A surface that mixes aromatic rings, small polar groups and charges of both signs poses a chemical problem: a binder must cover the greasy parts while replacing the hydrogen bonds that the polar parts make with water. Here that surface belongs to a bacterial KTSC domain-containing protein, and the binder is an antibody Fv.

Target: MEMISVNSSHIEAIGYDEDKAVLIIEFLSGAAYEYYDIPSYMFDELMSADSKGTYANENLYKRLGQSRIR

Starting design: VH: EVQLVESGPALVKPTQTLTLTCSFSGFSLSTDAVAVSWIRQPPGKALEWLALIETFSAPDYITYSSSLKTRLTISKDTSKSQVVLTMTNMDPVDTATYYCARLEGLGGYRSVAFALWGRGTLVTVSS VL: QPVLTQPPSASGTPGQRVTISCSGSSSNFGDYAVSWYQQVPGTAPKLLIYGNSNRPSGVPDRFSGSKSATSASLAISGLQSEDEADYYCAAADHTSGAIMVFGGGTKLTVL

Predicted complex (target, then binder):
């Protein structure tokens, strides 16, 4: 999976696997999480958001269906 | 500018429960997320890591020092932009300055450090 | 829980180079990245070195760090009186979910 570096208060990089609908976020803390059942339009909204951190906090971190992978 | 400030009682009696608060300024947990630890230092002694909370998931991801985990609870209060540590059954050996600090992965995926510290709050446990 | 061992004290005169060691007890210490903290008495710790050898903005280049499979080292060249402080190494145990471990600390005296 290709990870895309971003400019954020707490996010280092974001990756997306459209076939599996899995989004991965690597955090500035060194942790990484997988978020499941993420449709491609949510990835597009995240990557185009003025604040990726705020978008993720409102739309990803509060969902069930994630795992800490690192 | 982001700042962390610890608050809590300066004096606690043995057996009581300590509650400490780490307050953020220049940063809001309603719009952002964080990885924060509590670290303590008894007078004249070494730093000791206590707990970590990460707010990148529901529920929050939490780890504790293995030797103290039965006495510790860490949580967040999103509306107040605070992280809270509770430590039960306090003893005079728990007298220490308690710090909160933000964890950052500054040198790549496995490189982590505490780049931002609060000033600390001294808690004395005495009869 | 892993143990990081530091000498309890170190000393030097102004202008000298001093090194402070940090030894890991864990067989996988080589996989950890080490950070170093300076603590002036009565103040909070301050990050000096992260990722074994990187300096944050504002830390003078006379502070340097290095790491091997079994130990890490902080070097202070051109020692100054304001360098008198306690120094701690720390490492993350990523196998246990980002548990951070501190060394016992080294009190540096500038003579």
């Amino acid at each position: 999976m290709e990870m895309i570096s971003v400019n954020s208060s707490h996010i280092e990089a974001i990756g997306y696997d459209e076939d599996k609908a899995v989004l991965i976020i690597e955090f500035l803390s060194g942790a990484a999480y997988e978020y499941y059942d993420i449709p491609s339009y949510m990835f597009d909204e995240l990557m185009s958001a003025d604040s990726k951190g705020t978008y993720a906090n409102e739309n990803l971190y509060k969902r069930l269906g994630q795992s800490r992978i690192r | 500018e982001v700042q962390l400030v610890e608050s809590g009682p300066a004096l606690v009696k043995p057996t009581q429960t300590l509650t400490l608060t780490c307050s953020f300024s220049g940063f809001s947990l309603s719009t952002d997320a964080v990885a924060v630890s509590w670290i303590r230092q008894p007078p004249g002694k070494a730093l000791e890591w206590l707990a970590l909370i990460e707010t990148f998931s529901a529920p929050d991801y939490i780890t504790y020092s293995s030797s103290l985990k039965t006495r510790l609870t860490i949580s967040k209060d999103t509306s107040k932009s605070q992280v809270v540590l509770t430590m039960t059954n306090m003893d005079p050996v728990d007298t220490a300055t308690y710090y909160c600090a933000r964890l950052e992965g500054l040198g790549g995926y496995r490189s982590v450090a505490f780049a931002l510290w609060g000033r600390g709050t001294l808690v004395t446990v005495s009869s | 829980q892993p143990v990081l061992t530091q000498p309890p004290s170190a000393s030097g005169t102004p202008g000298q180079r001093v090194t402070i060691s940090c030894s890991g007890s864990s067989s996988n210490f080589g996989d950890y990245a080490v950070s170093w903290y300076q603590q002036v008495p009565g103040t909070a710790p301050k990050l000096l070195i992260y990722g074994n050898s990187n300096r944050p903005s504002g830390v003078p280049d006379r502070f340097s760090g290095s790491k091997s499979a079994t130990s890490a080292s902080l070097a202070i060249s051109g020692l100054q009186s304001e360098d008198e402080a306690d120094y701690y190494c720390a490492a993350a145990d990523h196998t246990s979910g980002a548990i951070m471990v501190f060394g016992g600390g080294t009190k540096l005296t500038v003579l």

All structures and binding outcomes here are computed, not measured in a laboratory. Heavy- and light-chain residues carry H: and L:, target residues have no prefix, and numbering is sequential along each chain. Each trial alters the working design, the best so far.

Trial 1. Does H:D32G leave predicted affinity intact?

Result: No, it drops, and the starting design stays. In CDR-H1, H:D32 hydrogen-bonds to S9 and H10 on a target loop. Glycine has no side chain to do so, which may explain why the variant finds no reliable pose.

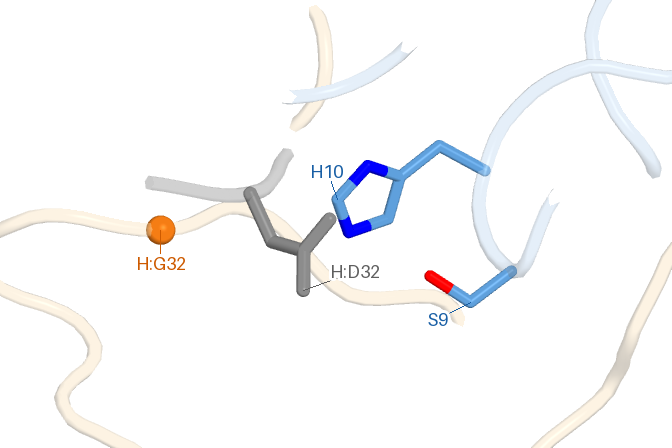
H:D32G beside S9 and H10, with the old side chain gray, the new one orange and target residues blue. Throughout, dashed lines are the polar contacts of just the one model drawn; the discussion ignores those that don't recur across predictions.

Trial 2. What do H:T31L, H:E104G and H:G105L do to the modelled strength of the complex?

Result: They strengthen it, and all are carried forward. H:L31 keeps the backbone hydrogen bond to T54. In CDR-H3, position 104 still only grazes L28 and S29, while position 105 loses its backbone bond to L28. H:L103 now rests against S29 as H:F56 leaves it, and H:R110 approaches the like-charged R70 as H:Y109 withdraws. These mixed shifts single out no cause.

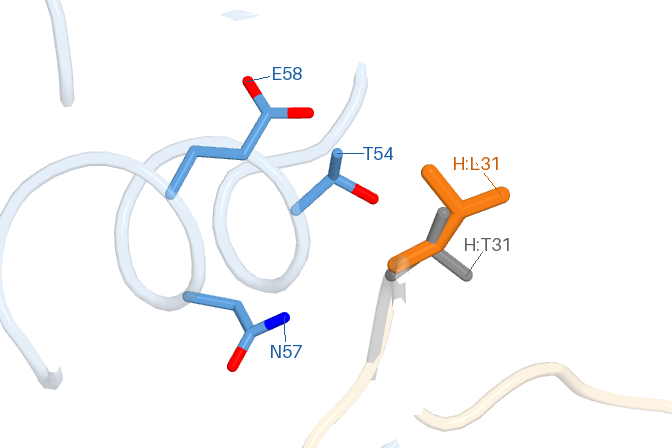
H:T31L with T54, N57 and E58.

Trial 3. Can the H:L31R, H:E54W, H:F56M variant out-bind the working design?

Result: No, it is predicted to fall far short and is dropped. In CDR-H2, H:E54 hydrogen-bonds to Y33 and forms a salt bridge with R68, while H:F56 nestles against H10, F27, Y33 and Y61. The variant, which has no dependable pose, removes both charge and ring and puts a cation beside T54. Blame cannot be divided.

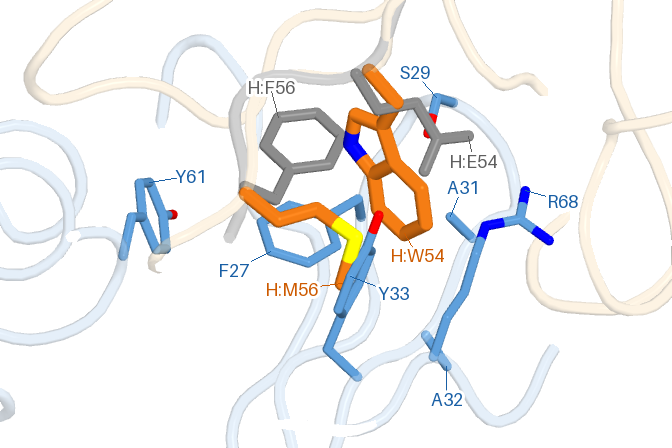
H:F56M and H:E54W with F27, Y33, Y61 and R68.

Trial 4. Is the H:D32W, H:E54D variant a stronger binder?

Result: No, it is predicted to be much weaker and is set aside. Its placement is uncertain. Tryptophan may be too bulky where H:D32 bonds to S9, and aspartate may be too short to reach Y33 and R68.

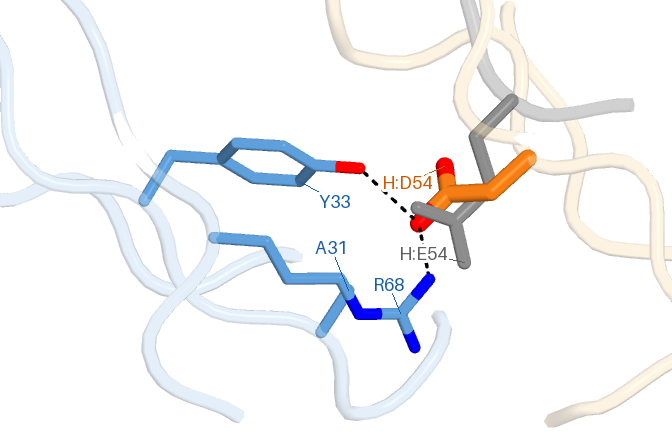
H:E54D with A31, Y33 and R68.

Trial 5. Does H:Y109E cost anything in predicted binding?

Result: No, binding improves, and the change is kept. The CDR-H3 tyrosine lies against E12, whereas glutamate only brushes L28. No new bond explains the gain.

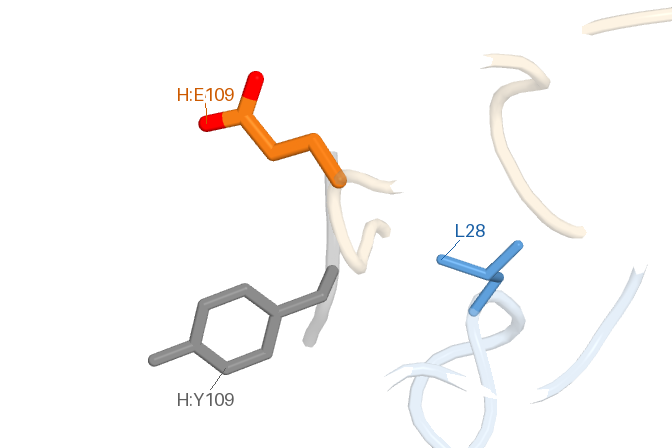
H:Y109E near L28.

Trial 6. Does H:S57L leave computed affinity intact?

Result: No, it drops sharply, so serine stays. H:S57 in CDR-H2 tucks against Y33 and Q66 on the target's strands. With leucine no convincing pose emerges, suggesting too little room for a larger side chain.

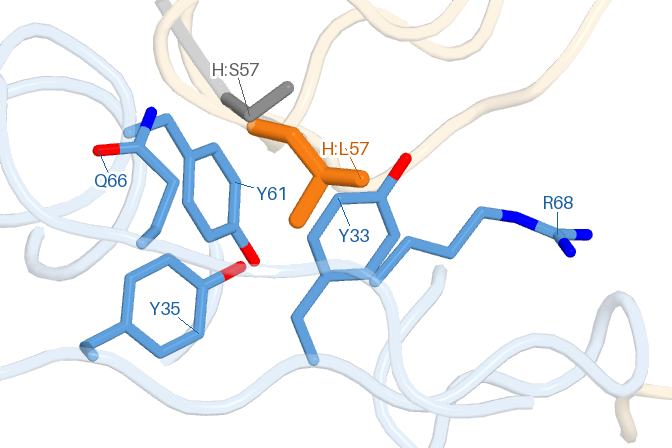
H:S57L with Y33, Y61 and Q66.

Trial 7. What does H:Y61R do to the predicted strength of the complex?

Result: It weakens it greatly and is rejected. H:Y61 in CDR-H2 lies against R68, and aromatic rings make good partners for arginine's flat, charged tip. A second arginine probably brings repulsion instead, and the variant cannot be placed reliably.

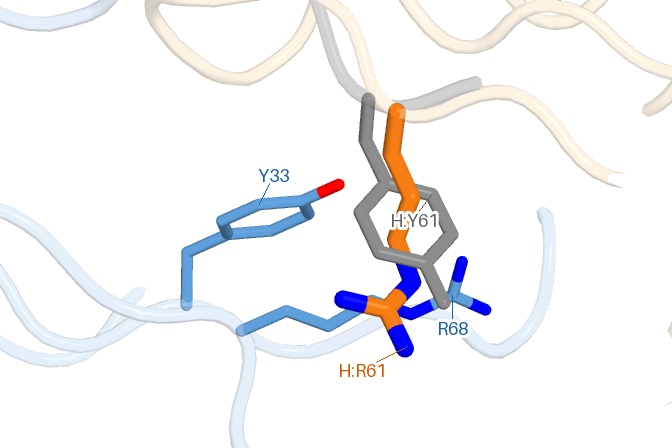
H:Y61R with Y33 and R68.

Trial 8. Can the H:D32T, H:Y61F variant out-bind the working design?

Result: Yes, in the prediction it can, and both changes are adopted. Threonine preserves the hydrogen bonds to S9 and H10 without a charge, and phenylalanine preserves the packing on R68 without a hydroxyl. Both may be easier to strip of water, but neither is tested alone.

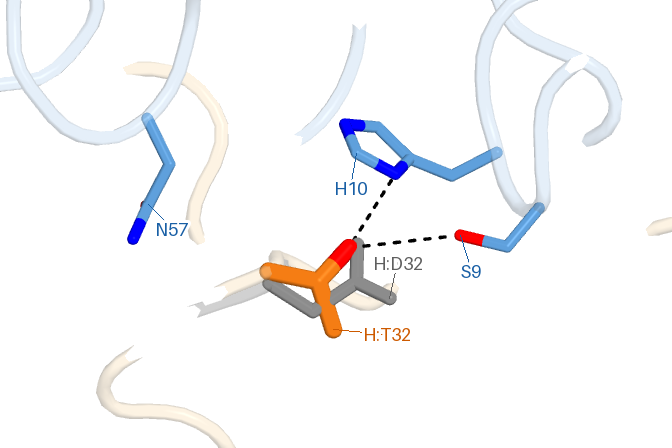
H:D32T with S9, H10 and N57.

Trial 9. Is the H:T32H variant a stronger binder?

Result: No, it is modelled as far weaker, so threonine remains. Histidine loses the bonds to S9 and H10 and merely skims S9 and N57. H:L31 also loses its bond to T54, and H:R110 its packing on E12, as though the larger ring displaces the binder.

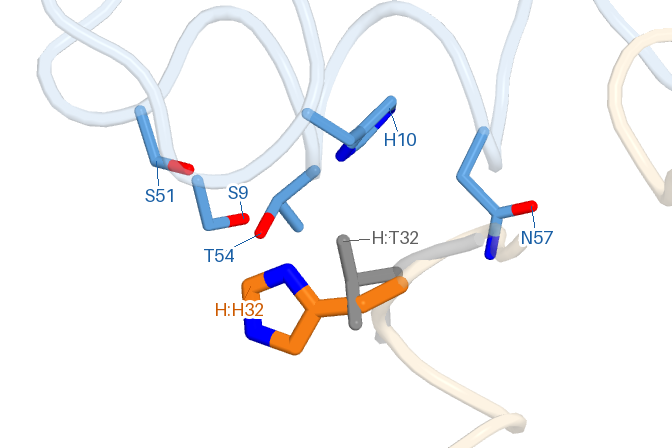
H:T32H with S9, H10, T54 and N57.

Trial 10. Does H:S57G cost anything in binding to the target?

Result: Yes, predicted binding falls, and the change is discarded. Where serine fits against Y33 and Q66, glycine makes only faint contact, and neighbouring H:F56 comes away from Y61. Serine may both fill a small space and steady the loop.

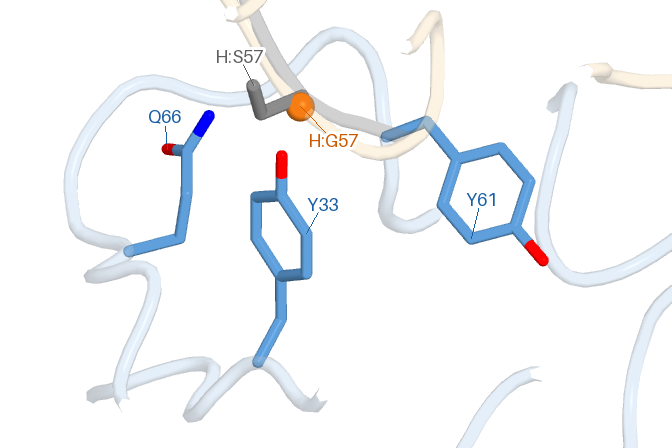
H:S57G with Y33, Y61 and Q66.

Trial 11. Do H:S57F and H:R110H leave predicted affinity intact?

Result: No, it falls steeply, and neither is kept. H:R110 in CDR-H3 lies across E12, E26 and F27 and forms salt bridges with both glutamates, which the shorter, mostly neutral histidine is unlikely to replace. Phenylalanine may also crowd Y33 and Q66. Either could explain the lack of a settled pose.

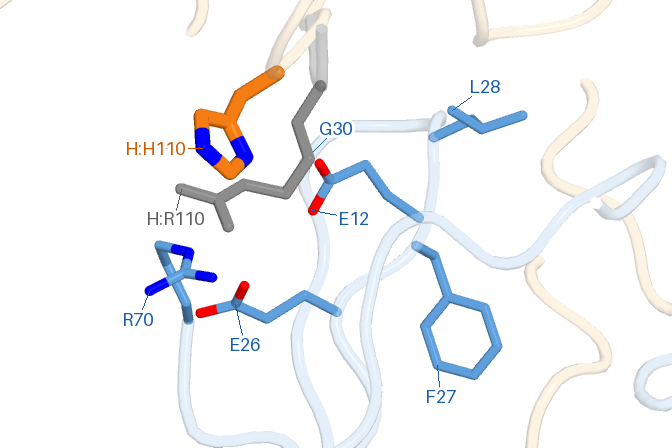
H:R110H with E12, E26, F27 and R70.

Trial 12. What do H:L31R, H:E54K and H:L106E do to the computed strength of the complex?

Result: They weaken it severely, and the working design stands. No trustworthy pose appears. Lysine reverses the charge facing R68, a plausible cause, but the other changes also put charges where leucines sit by T54 and S9.

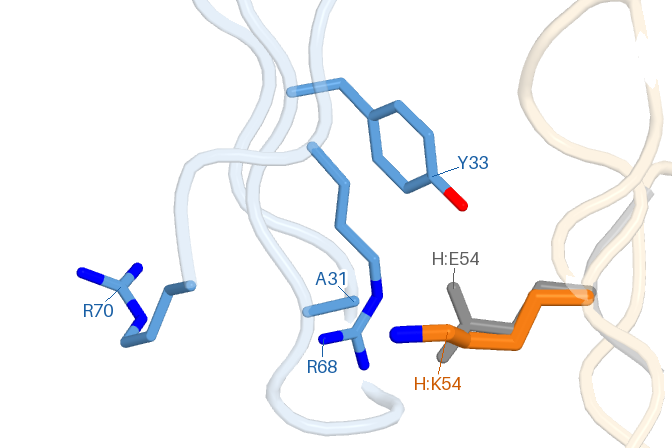
H:E54K with Y33, R68 and R70.

Trial 13. Can the H:F56L, H:S57G, H:S111E variant out-bind the working design?

Result: No, it is expected to fall far short and is abandoned. It gives up the ring among the target's aromatics, repeats a glycine already unfavorable alone, and adds charge where H:S111 bonds to L28 backbone to backbone. With the pose uncertain, their shares are unknown.

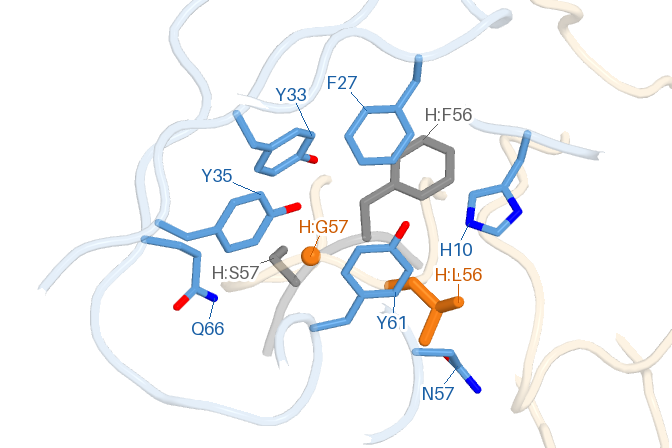
H:F56L and H:S57G with H10, F27, Y33, Y61 and Q66.

Trial 14. Is the H:L106K variant a stronger binder?

Result: Yes, it is predicted to be stronger and becomes the working design. The CDR-H3 leucine leans on S9, whereas lysine hydrogen-bonds to N7. A long side chain with a donor at its tip seems to suit this polar loop.

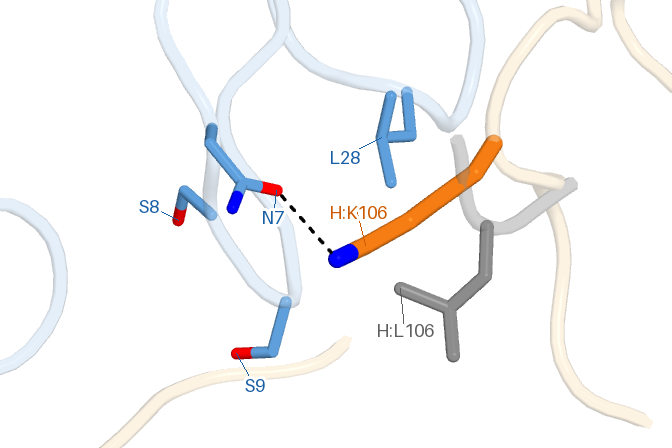
H:L106K with N7, S8, S9 and L28.

Trial 15. Does H:S57T cost anything in modelled binding?

Result: Yes, a great deal, so serine is retained. Threonine still packs against Y33 and Q66, so the contacts do not explain the loss. Its extra methyl group may strain the loop.

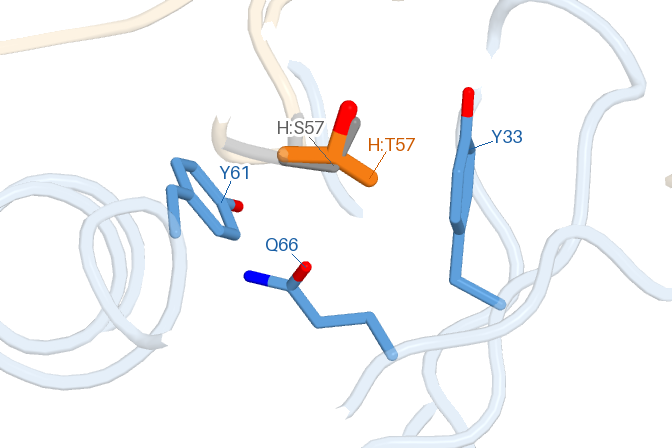
H:S57T with Y33, Y61 and Q66.

The best design comes from trial 14 and carries H:T31L, H:D32T, H:Y61F, H:E104G, H:G105L, H:L106K and H:Y109E. It has a confidently modelled interface and is predicted to bind far better than the start.

Final design: VH: EVQLVESGPALVKPTQTLTLTCSFSGFSLSLTAVAVSWIRQPPGKALEWLALIETFSAPDFITYSSSLKTRLTISKDTSKSQVVLTMTNMDPVDTATYYCARLGLKGGERSVAFALWGRGTLVTVSS VL: QPVLTQPPSASGTPGQRVTISCSGSSSNFGDYAVSWYQQVPGTAPKLLIYGNSNRPSGVPDRFSGSKSATSASLAISGLQSEDEADYYCAAADHTSGAIMVFGGGTKLTVL

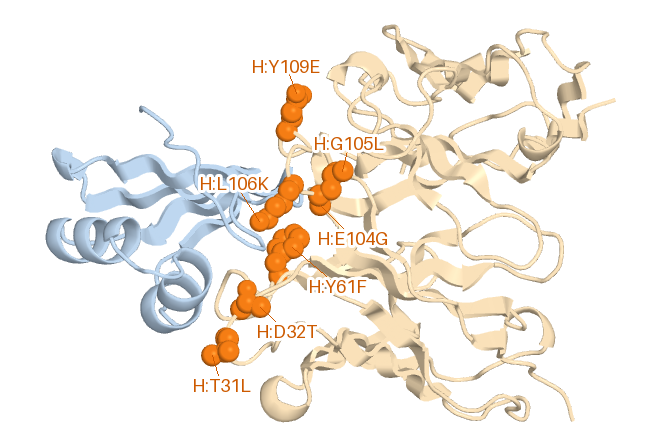
The final complex, target pale blue and binder pale orange, with side chains that differ from the start as orange spheres.

The predictions favor an interface centred on CDR-H2: serine at H:57 against Y33 and Q66, and an aromatic ring at H:61 against R68. They also retain H:F56 among the target's rings, H:E54 facing Y33 and R68, and H:R110 opposite E26, though these three are only altered in combinations. The target's N7–H10 loop appears to want hydrogen-bond partners, compact at H:32 and long at H:106. Backbone bonds from H:S30, H:L31, H:F56, H:A58 and L:G97 complete the fit. The predictions argue against positive charge facing R68, glycine or bulky rings at H:32, and either shrinking or enlarging H:S57.